# Shaping a nanobody against a PIN domain protein

The target is a PIN domain-containing protein from a Candidatus Lokiarchaeota archaeon, and the sequence shown may be just one domain of it.

Target sequence: MIILDISSAIHILNGNESLKNVIDKFGADKFGITSPTIFELYHGIYKLRYLKRKIPELNFENLLEDLEDFIKQLHVFSLNERAANLGAKIHMELKGKRQEIDVFDCLIAAIIITNGFKQIITRNQKHFEKIKELVLYTF

Starting nanobody, 112 residues: EVQLVESGGGLVQAGGSLRLSCVASGIDLDSLFIAWYRQPPGNERDWVATILARKAVFADSVKGRFTVSRDNAKNTLYLQMNSLEPEDTATYYCWDVLSDIWGQGTLVTVSS

Computed backbone of the complex, before any changes:
């Protein structure tokens, strides 16, 4: 199981590669996505609809449909109490070492670790390199 | 750490063409969810285009006249604006929707 972060999820969405081609390239049986990443993807689409107010309803619905279709191809891993606890610990341990990373990246890492996984594919290696439990891949 | 810089604005006659650039730094362009907005003088920012899921979607007012292309080697997104009208006069911004990072903007003035 290899987990996508927001950068790799967006890269697949924006790129010319299908999710099948990504699976074949990395030799993984399956890819997963975490609920913090799902939140950020939907949050971006809702910004276009509710904050800027100019995107038409049909264009907004088409973006939502494309995102839903992408997520349906992935295993979804949700934030639970164990992952929330570990994510808070990771964030504060790194902050104490002057190596702070974003809170959502800590939550992503914690969800991976608490599910017994270690493999993440990311375009933001600097975000995760301080978390020794993770094995980082990139496109 | 993500930064966006627009360029390519200027004065152009109605019916003319202009190409805007949005240069990304701090992350690969393909890892960004970019939208183009424009702010006409004295008005709020209006949506122009959204680039996600392998295609660009355009506002009706620019559809068929504006297109988007990429140069990944330069980490640059282009907005090609054809058949420009005085109503297209605005400051144009690129915006990374996910990180909420805006560029500084580039002014386009279309004279009749």
């Amino acid at each position: 199981m290899i987990i996508l972060d927001i950068s790799s999820a967006i890269h697949i969405l924006n790129g010319n590669e299908s999710l099948k081609n990504v699976i074949d390239k990395f030799g993984a049986d399956k890819f997963g996505i975490t609920s913090p990443t799902i939140f950020e993807l939907y949050h971006g689409i809702y910004k276009l609809r509710y904050l800027k107010r100019k995107i038409p309803e049909l264009n907004f619905e088409n973006l939502l449909e494309d995102l839903e279709d992408f997520i349906k191809q992935l295993h979804v891993f949700s934030l639970n109490e164990r992952a929330a606890n570990l994510g808070a610990k990771i964030h504060m341990e790194l902050k104490g070492k002057r190596q702070e990373i974003d809170v959502f990246d800590c939550l992503i890492a914690a969800i991976i670790i608490t599910n017994g996984f270690k493999q993440i594919i990311t375009r933001n290696q600097k975000h995760f390199e301080k978390i020794k439990e993770l094995v980082l891949y990139t496109f | 750490e993500v930064q966006l810089v627009e360029s390519g604005g200027g004065l152009v006659q109605a019916g003319g063409s202009l190409r805007l650039s949005c240069v990304a730094s701090g992350i690969d362009l393909d890892s960004l969810f970019i939208a183009w907005y424009r702010q006409p003088p004295g008005n709020e920012r209006d949506w122009v285009a959204t680039i996600l899921a392998r295609k660009a979607v355009f506002a009706d007012s620019v559809k068929g006249r504006f297109t988007v292309s990429r140069d990944n080697a330069k980490n640059t997104l282009y907005l090609q604006m054809n058949s420009l009208e005085p109503e297209d006069t605005a400051t144009y911004y690129c915006w990374d929707v996910l990180s909420d990072i805006w560029g500084q903007g580039t002014l386009v003035t279309v004279s009749s």

The site on the target is mostly helical. It has nonpolar residues such as Ile6, Ile10, Leu13, Ile45, Leu48 and Leu63, polar ones such as His11 and Asn14, and charged ones such as Glu40, Lys47, Arg53, Asp66 and Arg123.

All structures and binding effects here are computed, not measured, and may be mistaken. Numbering is sequential along each chain and follows no antibody scheme.

## Variant 1

What happens with F33E, in the nanobody's CDR1 loop?

Prediction: It ranks far worse than the start, which remains the running best. The binder's Phe33 rests against target Ile45 and Leu48, whereas glutamate only grazes them. A backbone hydrogen bond from binder Ala53 to target Leu13 also disappears. This nonpolar patch probably offers a charged side chain little in return for shedding its water.

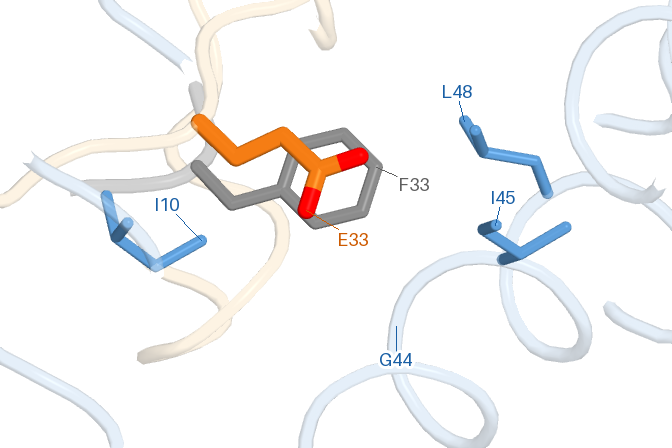
F33E beside target Ile10, Ile45 and Leu48, with the old side chain gray, the new one orange and target residues blue. Throughout, dashed lines are the polar contacts of just the one model drawn; the text follows the consensus of the predictions, so the two can differ.

## Variant 2

How does L32A, which shortens a CDR1 side chain, fare?

Prediction: It ranks better and becomes the running best. Binder position 32 hydrogen-bonds to target Asn14 through its backbone, so alanine keeps the bond. Nearby, binder Asp30 gains a salt bridge with target Arg123, perhaps because the smaller residue lets the loop settle differently.

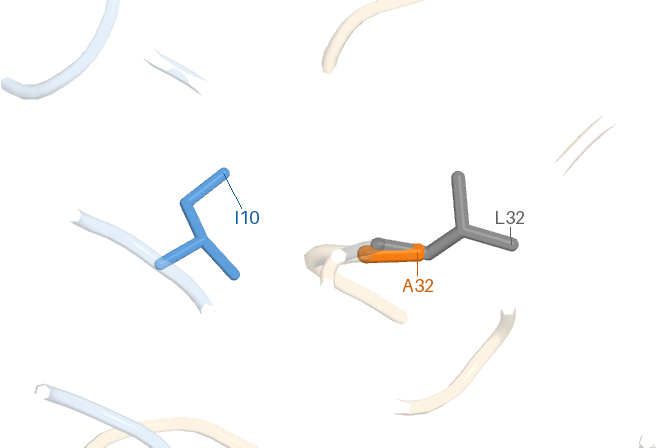
L32A with target Ile10.

## Variant 3

What does K55R do in CDR2?

Prediction: The mutation is predicted to be neutral and is not kept. Neither lysine nor arginine holds a steady contact with the target here. Binder Leu52 loses its packing against target Leu63, at no evident cost.

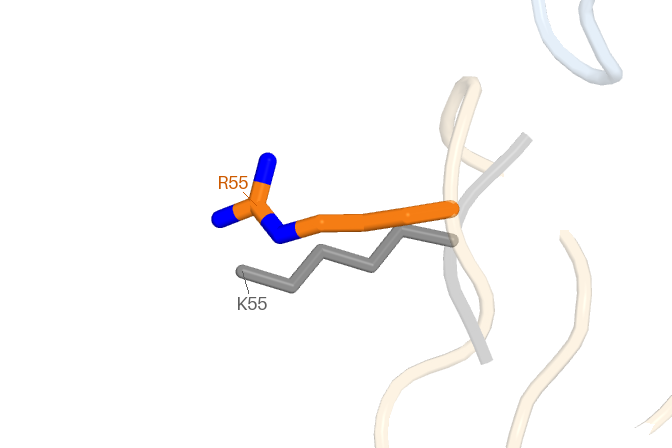
K55R, with no target residue near enough to draw.

## Variant 4

What comes of combining D30H, A53T and D100Y, one in each CDR?

Prediction: The variant ranks far worse than the running best. Histidine at binder position 30 touches target Asn16 but gives up aspartate's contacts with His11 and Asn14 and its salt bridge to Arg123. Binder Thr53 lacks alanine's backbone bond to target Leu13, while binder Tyr100 adds packing against target Lys47 and Leu51. The lost polar links may matter, but the three effects cannot be separated.

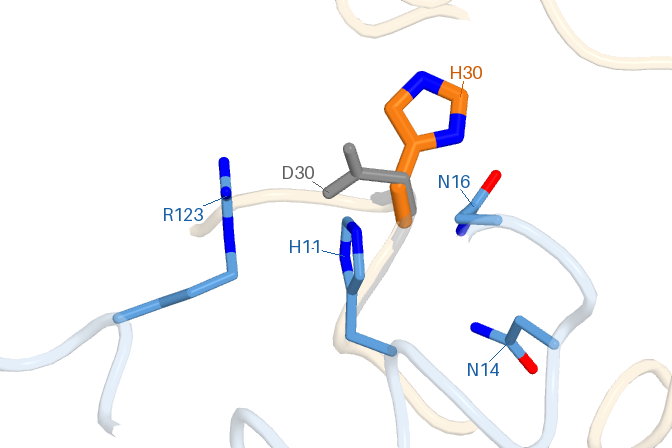
D30H with target His11, Asn14, Asn16 and Arg123.

## Variant 5

How do D30S, L52I and V97A, again one per CDR, compare with the running best?

Prediction: Together they rank worse. Binder Ser30 hydrogen-bonds to target His11 but has no charge to pair with Arg123. Binder Ile52 keeps leucine's partners, and Ala97 stops packing against target Lys47, though its backbone bond survives. The missing charge or the reduced nonpolar surface could each contribute.

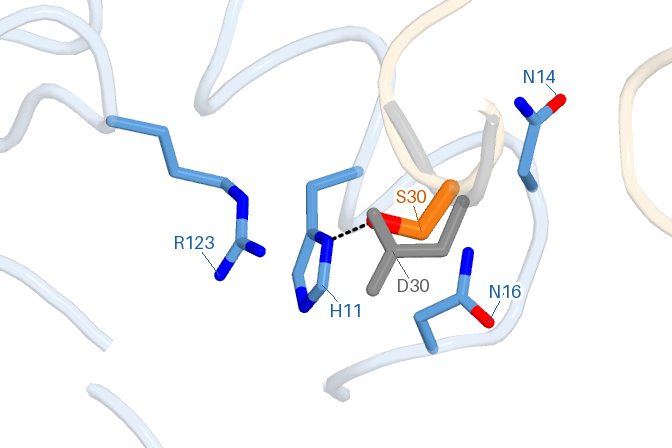
D30S with target His11, Asn14, Asn16 and Arg123.

## Variant 6

What is the effect of R54G in CDR2?

Prediction: It is predicted to be deleterious. Binder Arg54 only brushes target Leu13, Asn14 and Gly15, and glycine actually gains a backbone hydrogen bond with Leu13, so the contacts do not explain the result. One possibility is that glycine makes the loop too flexible.

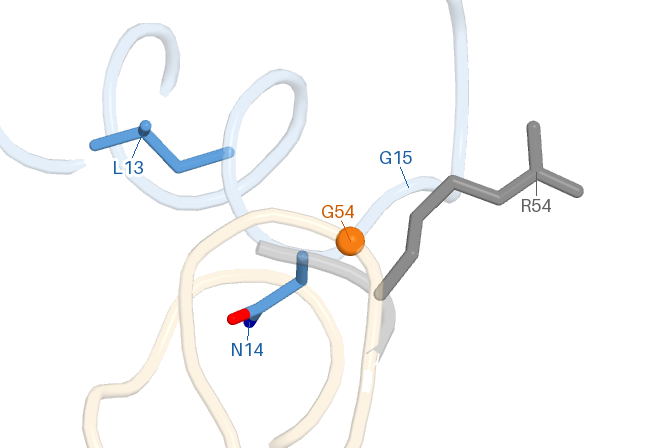
R54G next to target Leu13, Asn14 and Gly15.

## Variant 7

What about S31T in CDR1 with V97I and L98I in CDR3?

Prediction: The set is predicted to be beneficial, and all three mutations join L32A in the running best. Binder Thr31 keeps serine's contact with target Ser7 and adds Arg123 and Phe139. It loses a hydrogen bond to target His11, but binder Asp30 gains one. Binder Ile97 reaches target Leu48 as well as Gly44 and Lys47, and binder Ile98 retains leucine's contacts. Fuller packing is a plausible reason, though no single mutation can be credited.

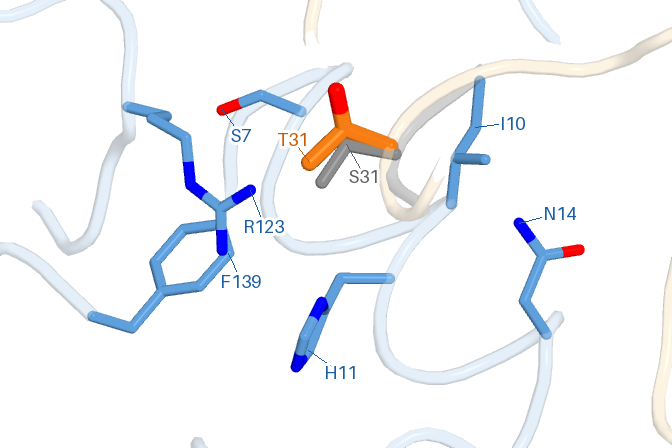
S31T among target Ser7, His11, Arg123 and Phe139.

## Variant 8

How does K55R behave in this new background?

Prediction: It ranks about level with the running best and is left out. This time binder Arg55 forms a salt bridge with target Asp66, where lysine has no steady partner. Water competes for charged groups, which may be why the extra pair makes little difference.

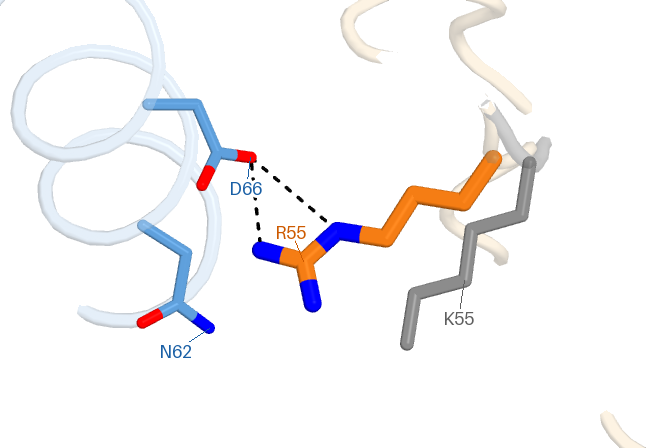
K55R with target Asn62 and Asp66.

## Variant 9

What does D100Y, in CDR3, do alone?

Prediction: It is predicted to be strongly deleterious. Binder Asp100 scarcely meets target Lys47, while tyrosine lies against it. In the binder's framework, Tyr37 and Arg45 lose contact with target Arg53, which pairs with binder Asp46 instead. These shifts do not clearly explain so large a drop. Aspartate may support the loop's shape or provide a useful negative charge near a basic part of the target.

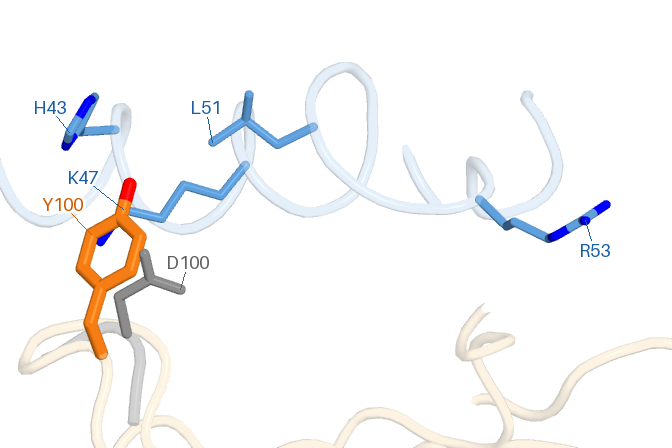
D100Y with target His43, Lys47, Leu51 and Arg53.

## Variant 10

How do three aromatic mutations fare, D30Y and F33W in CDR1 and T50F in CDR2?

Prediction: The combination ranks worse. Binder Trp33 contacts target Ile10, Leu13, Leu41 and Ile45 and hydrogen-bonds to Asn14, and binder Phe50 adds contact with target Ile55. Binder Tyr30 lies against target Arg123 but cannot form aspartate's salt bridge. That loss, or crowding by the rings, may outweigh the new packing.

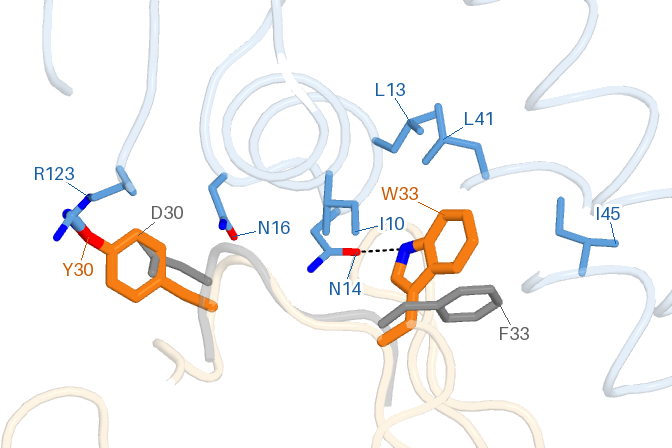
D30Y and F33W with target Ile10, Leu13, Asn14, Leu41, Ile45 and Arg123.

## Variant 11

What follows from I51R and L52I in CDR2, plus D100T in CDR3?

Prediction: This variant ranks far worse. Binder position 51 hardly reaches the target before or after, position 52 switches from target Leu13 to Leu63, and binder Thr100 leans on target Lys47. Binder Phe33 also shifts away from target Gly44 and Ile45. Losing the aspartate is a suspect, given variant 9, but the new arginine could also disturb CDR2.

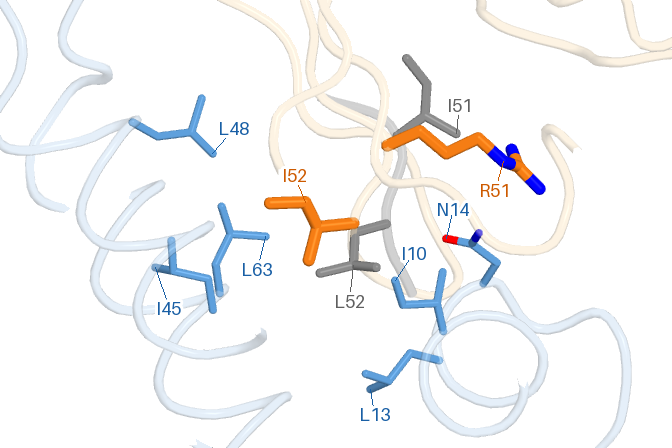
L52I and I51R with target Leu13, Asn14 and Leu63.

## Variant 12

What happens when A53K in CDR2 joins I97R and D100N in CDR3?

Prediction: The trio is predicted to be strongly deleterious. No reliable binding pose emerges, so new contacts cannot be assigned. The mutations add positive charge and remove a negative one where CDR3 faces target Lys47, which makes repulsion a possible cause.

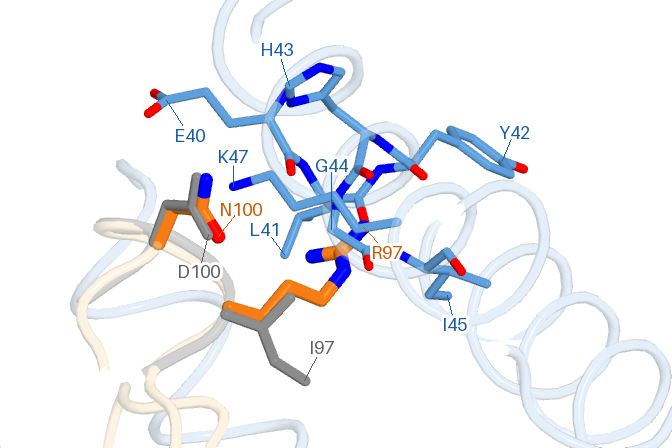
I97R and D100N laid onto the earlier design's pose, near target Glu40, Gly44 and Lys47.

## Variant 13

What does V57L change in CDR2?

Prediction: The ranking is essentially unchanged, and the running best stays. Binder Leu57 keeps valine's contact with target Asn59 and extends to Leu63, while binder Thr50 loses its own contact with that leucine. The exchange may roughly cancel out. A new salt bridge from binder Glu44 to target Lys52 brings no clear gain.

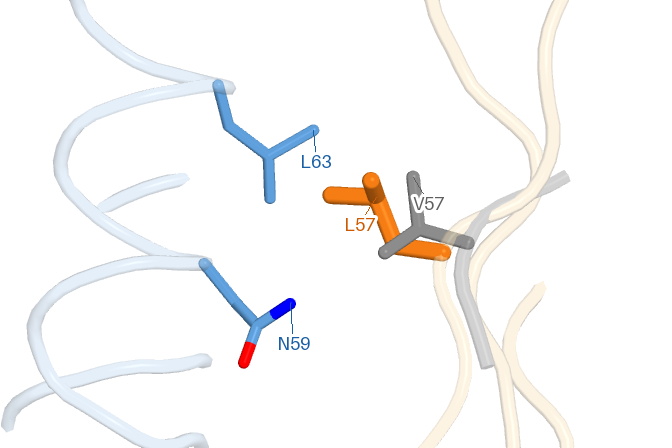
V57L beside target Asn59 and Leu63.

## Variant 14

How does I98E, in CDR3, turn out?

Prediction: It ranks far worse. Binder Ile98 sits against target Ile6 and Ile10. Glutamate keeps the backbone bond to target Lys47 but loses that packing and comes close to target Glu40. Lost hydrophobic contact and repulsion between the two acids probably both count.

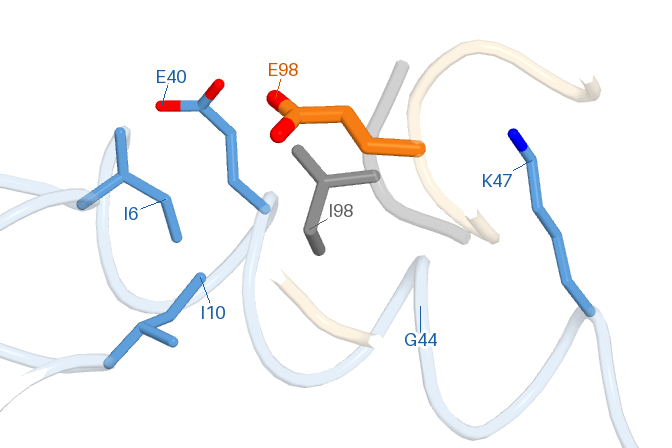
I98E with target Ile6, Ile10, Glu40 and Lys47.

## Variant 15

What is the result of L29Y and D30N in CDR1 with I97T in CDR3?

Prediction: The variant ranks far worse. Binder Tyr29 gains packing against target Ser7 and Ile10, but binder Asn30 loses the salt bridge to target Arg123 and the backbone bonds to Asn14 and Asn16. Binder Thr97 no longer packs against target Lys47. Changes in either loop could be responsible.

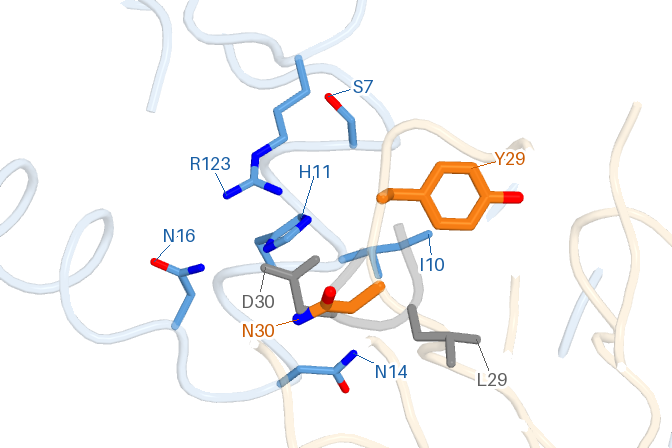
D30N and L29Y with target Ser7, Ile10, His11 and Arg123.

## Variant 16

What does I97T do by itself?

Prediction: It is predicted to be deleterious, though less so than the preceding trio. Threonine keeps contact with target Gly44 and Leu48 and the backbone bond to Lys47, but loses isoleucine's packing against that lysine. A larger, nonpolar side chain seems to cover this helix face better.

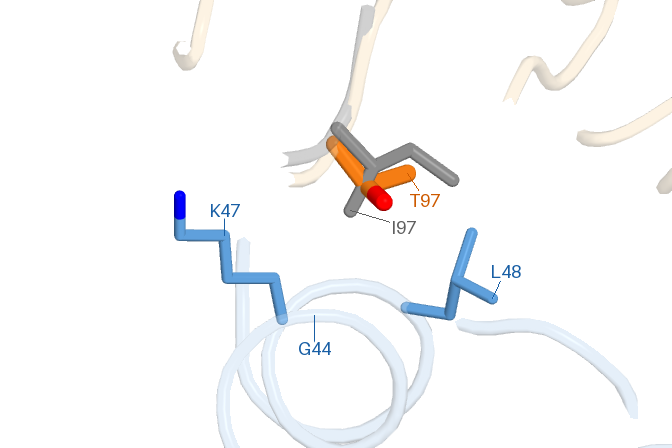
I97T against target Gly44, Lys47 and Leu48.

## Variant 17

What happens when F33W in CDR1 is combined with K55R and V57L in CDR2?

Prediction: The variant ranks better, and all three mutations are carried forward. Where binder Phe33 touches target Gly44, Ile45 and Leu48, tryptophan spans Ile10, Leu13, Leu41 and Ile45 and hydrogen-bonds to Asn14. Binder Arg55 lies along target Asn62 and Leu63 and pairs with Asp66, and binder Leu57 also reaches target Leu63. Both CDR2 mutations are neutral singly, which points toward tryptophan, but F33W is never tested alone and the three may cooperate.

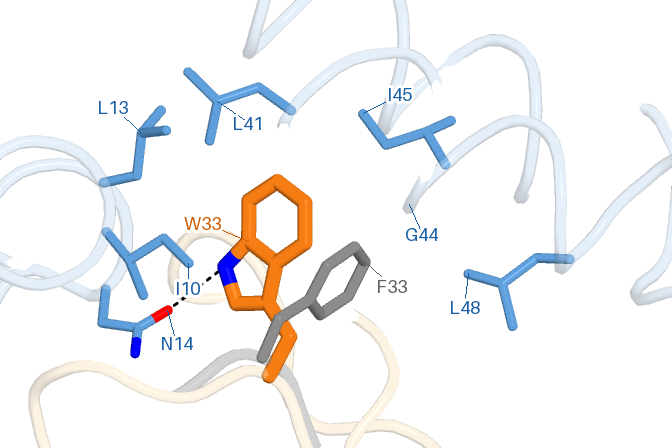
F33W among target Ile10, Leu13, Asn14, Leu41 and Ile45.

## What does this target want from a binder?

The best design overall is variant 17, which ranks far better than the start. It carries S31T, L32A, F33W, K55R, V57L, V97I and L98I.

Final sequence: EVQLVESGGGLVQAGGSLRLSCVASGIDLDTAWIAWYRQPPGNERDWVATILARRALFADSVKGRFTVSRDNAKNTLYLQMNSLEPEDTATYYCWDIISDIWGQGTLVTVSS

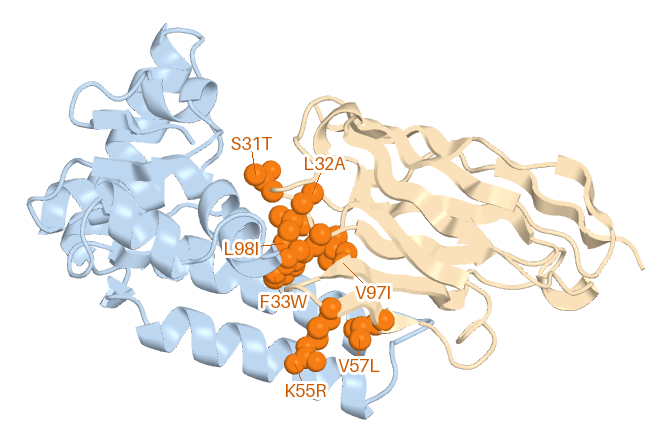
The final complex, with the target pale blue, the binder pale orange and side chains that differ from the start as orange spheres.

The predictions favor a hydrophobic center: a large aromatic at binder position 33 against target Ile45 and its neighbors, isoleucine at 97 over target Gly44, Lys47 and Leu48, and a branched nonpolar residue at 98 against target Ile6 and Ile10.

Around that center, they favor a small residue at binder position 32. The best design also has Asp28 and Asp30 pairing with target Arg123, and threonine at 31 packing beside them. Its Arg55 and Leu57 extend the interface over target Leu63, although neither helps alone, and its framework acids Glu44 and Asp46 pair with target Arg53.

The predictions argue against glutamate at binder position 33 or 98, threonine at 97, glycine at 54 and tyrosine at 100. Every variant that replaces binder Asp30 ranks worse, though always with other mutations present. Every variant that replaces binder Asp100 ranks far worse, so the predictions favor keeping that aspartate even though it makes little direct contact.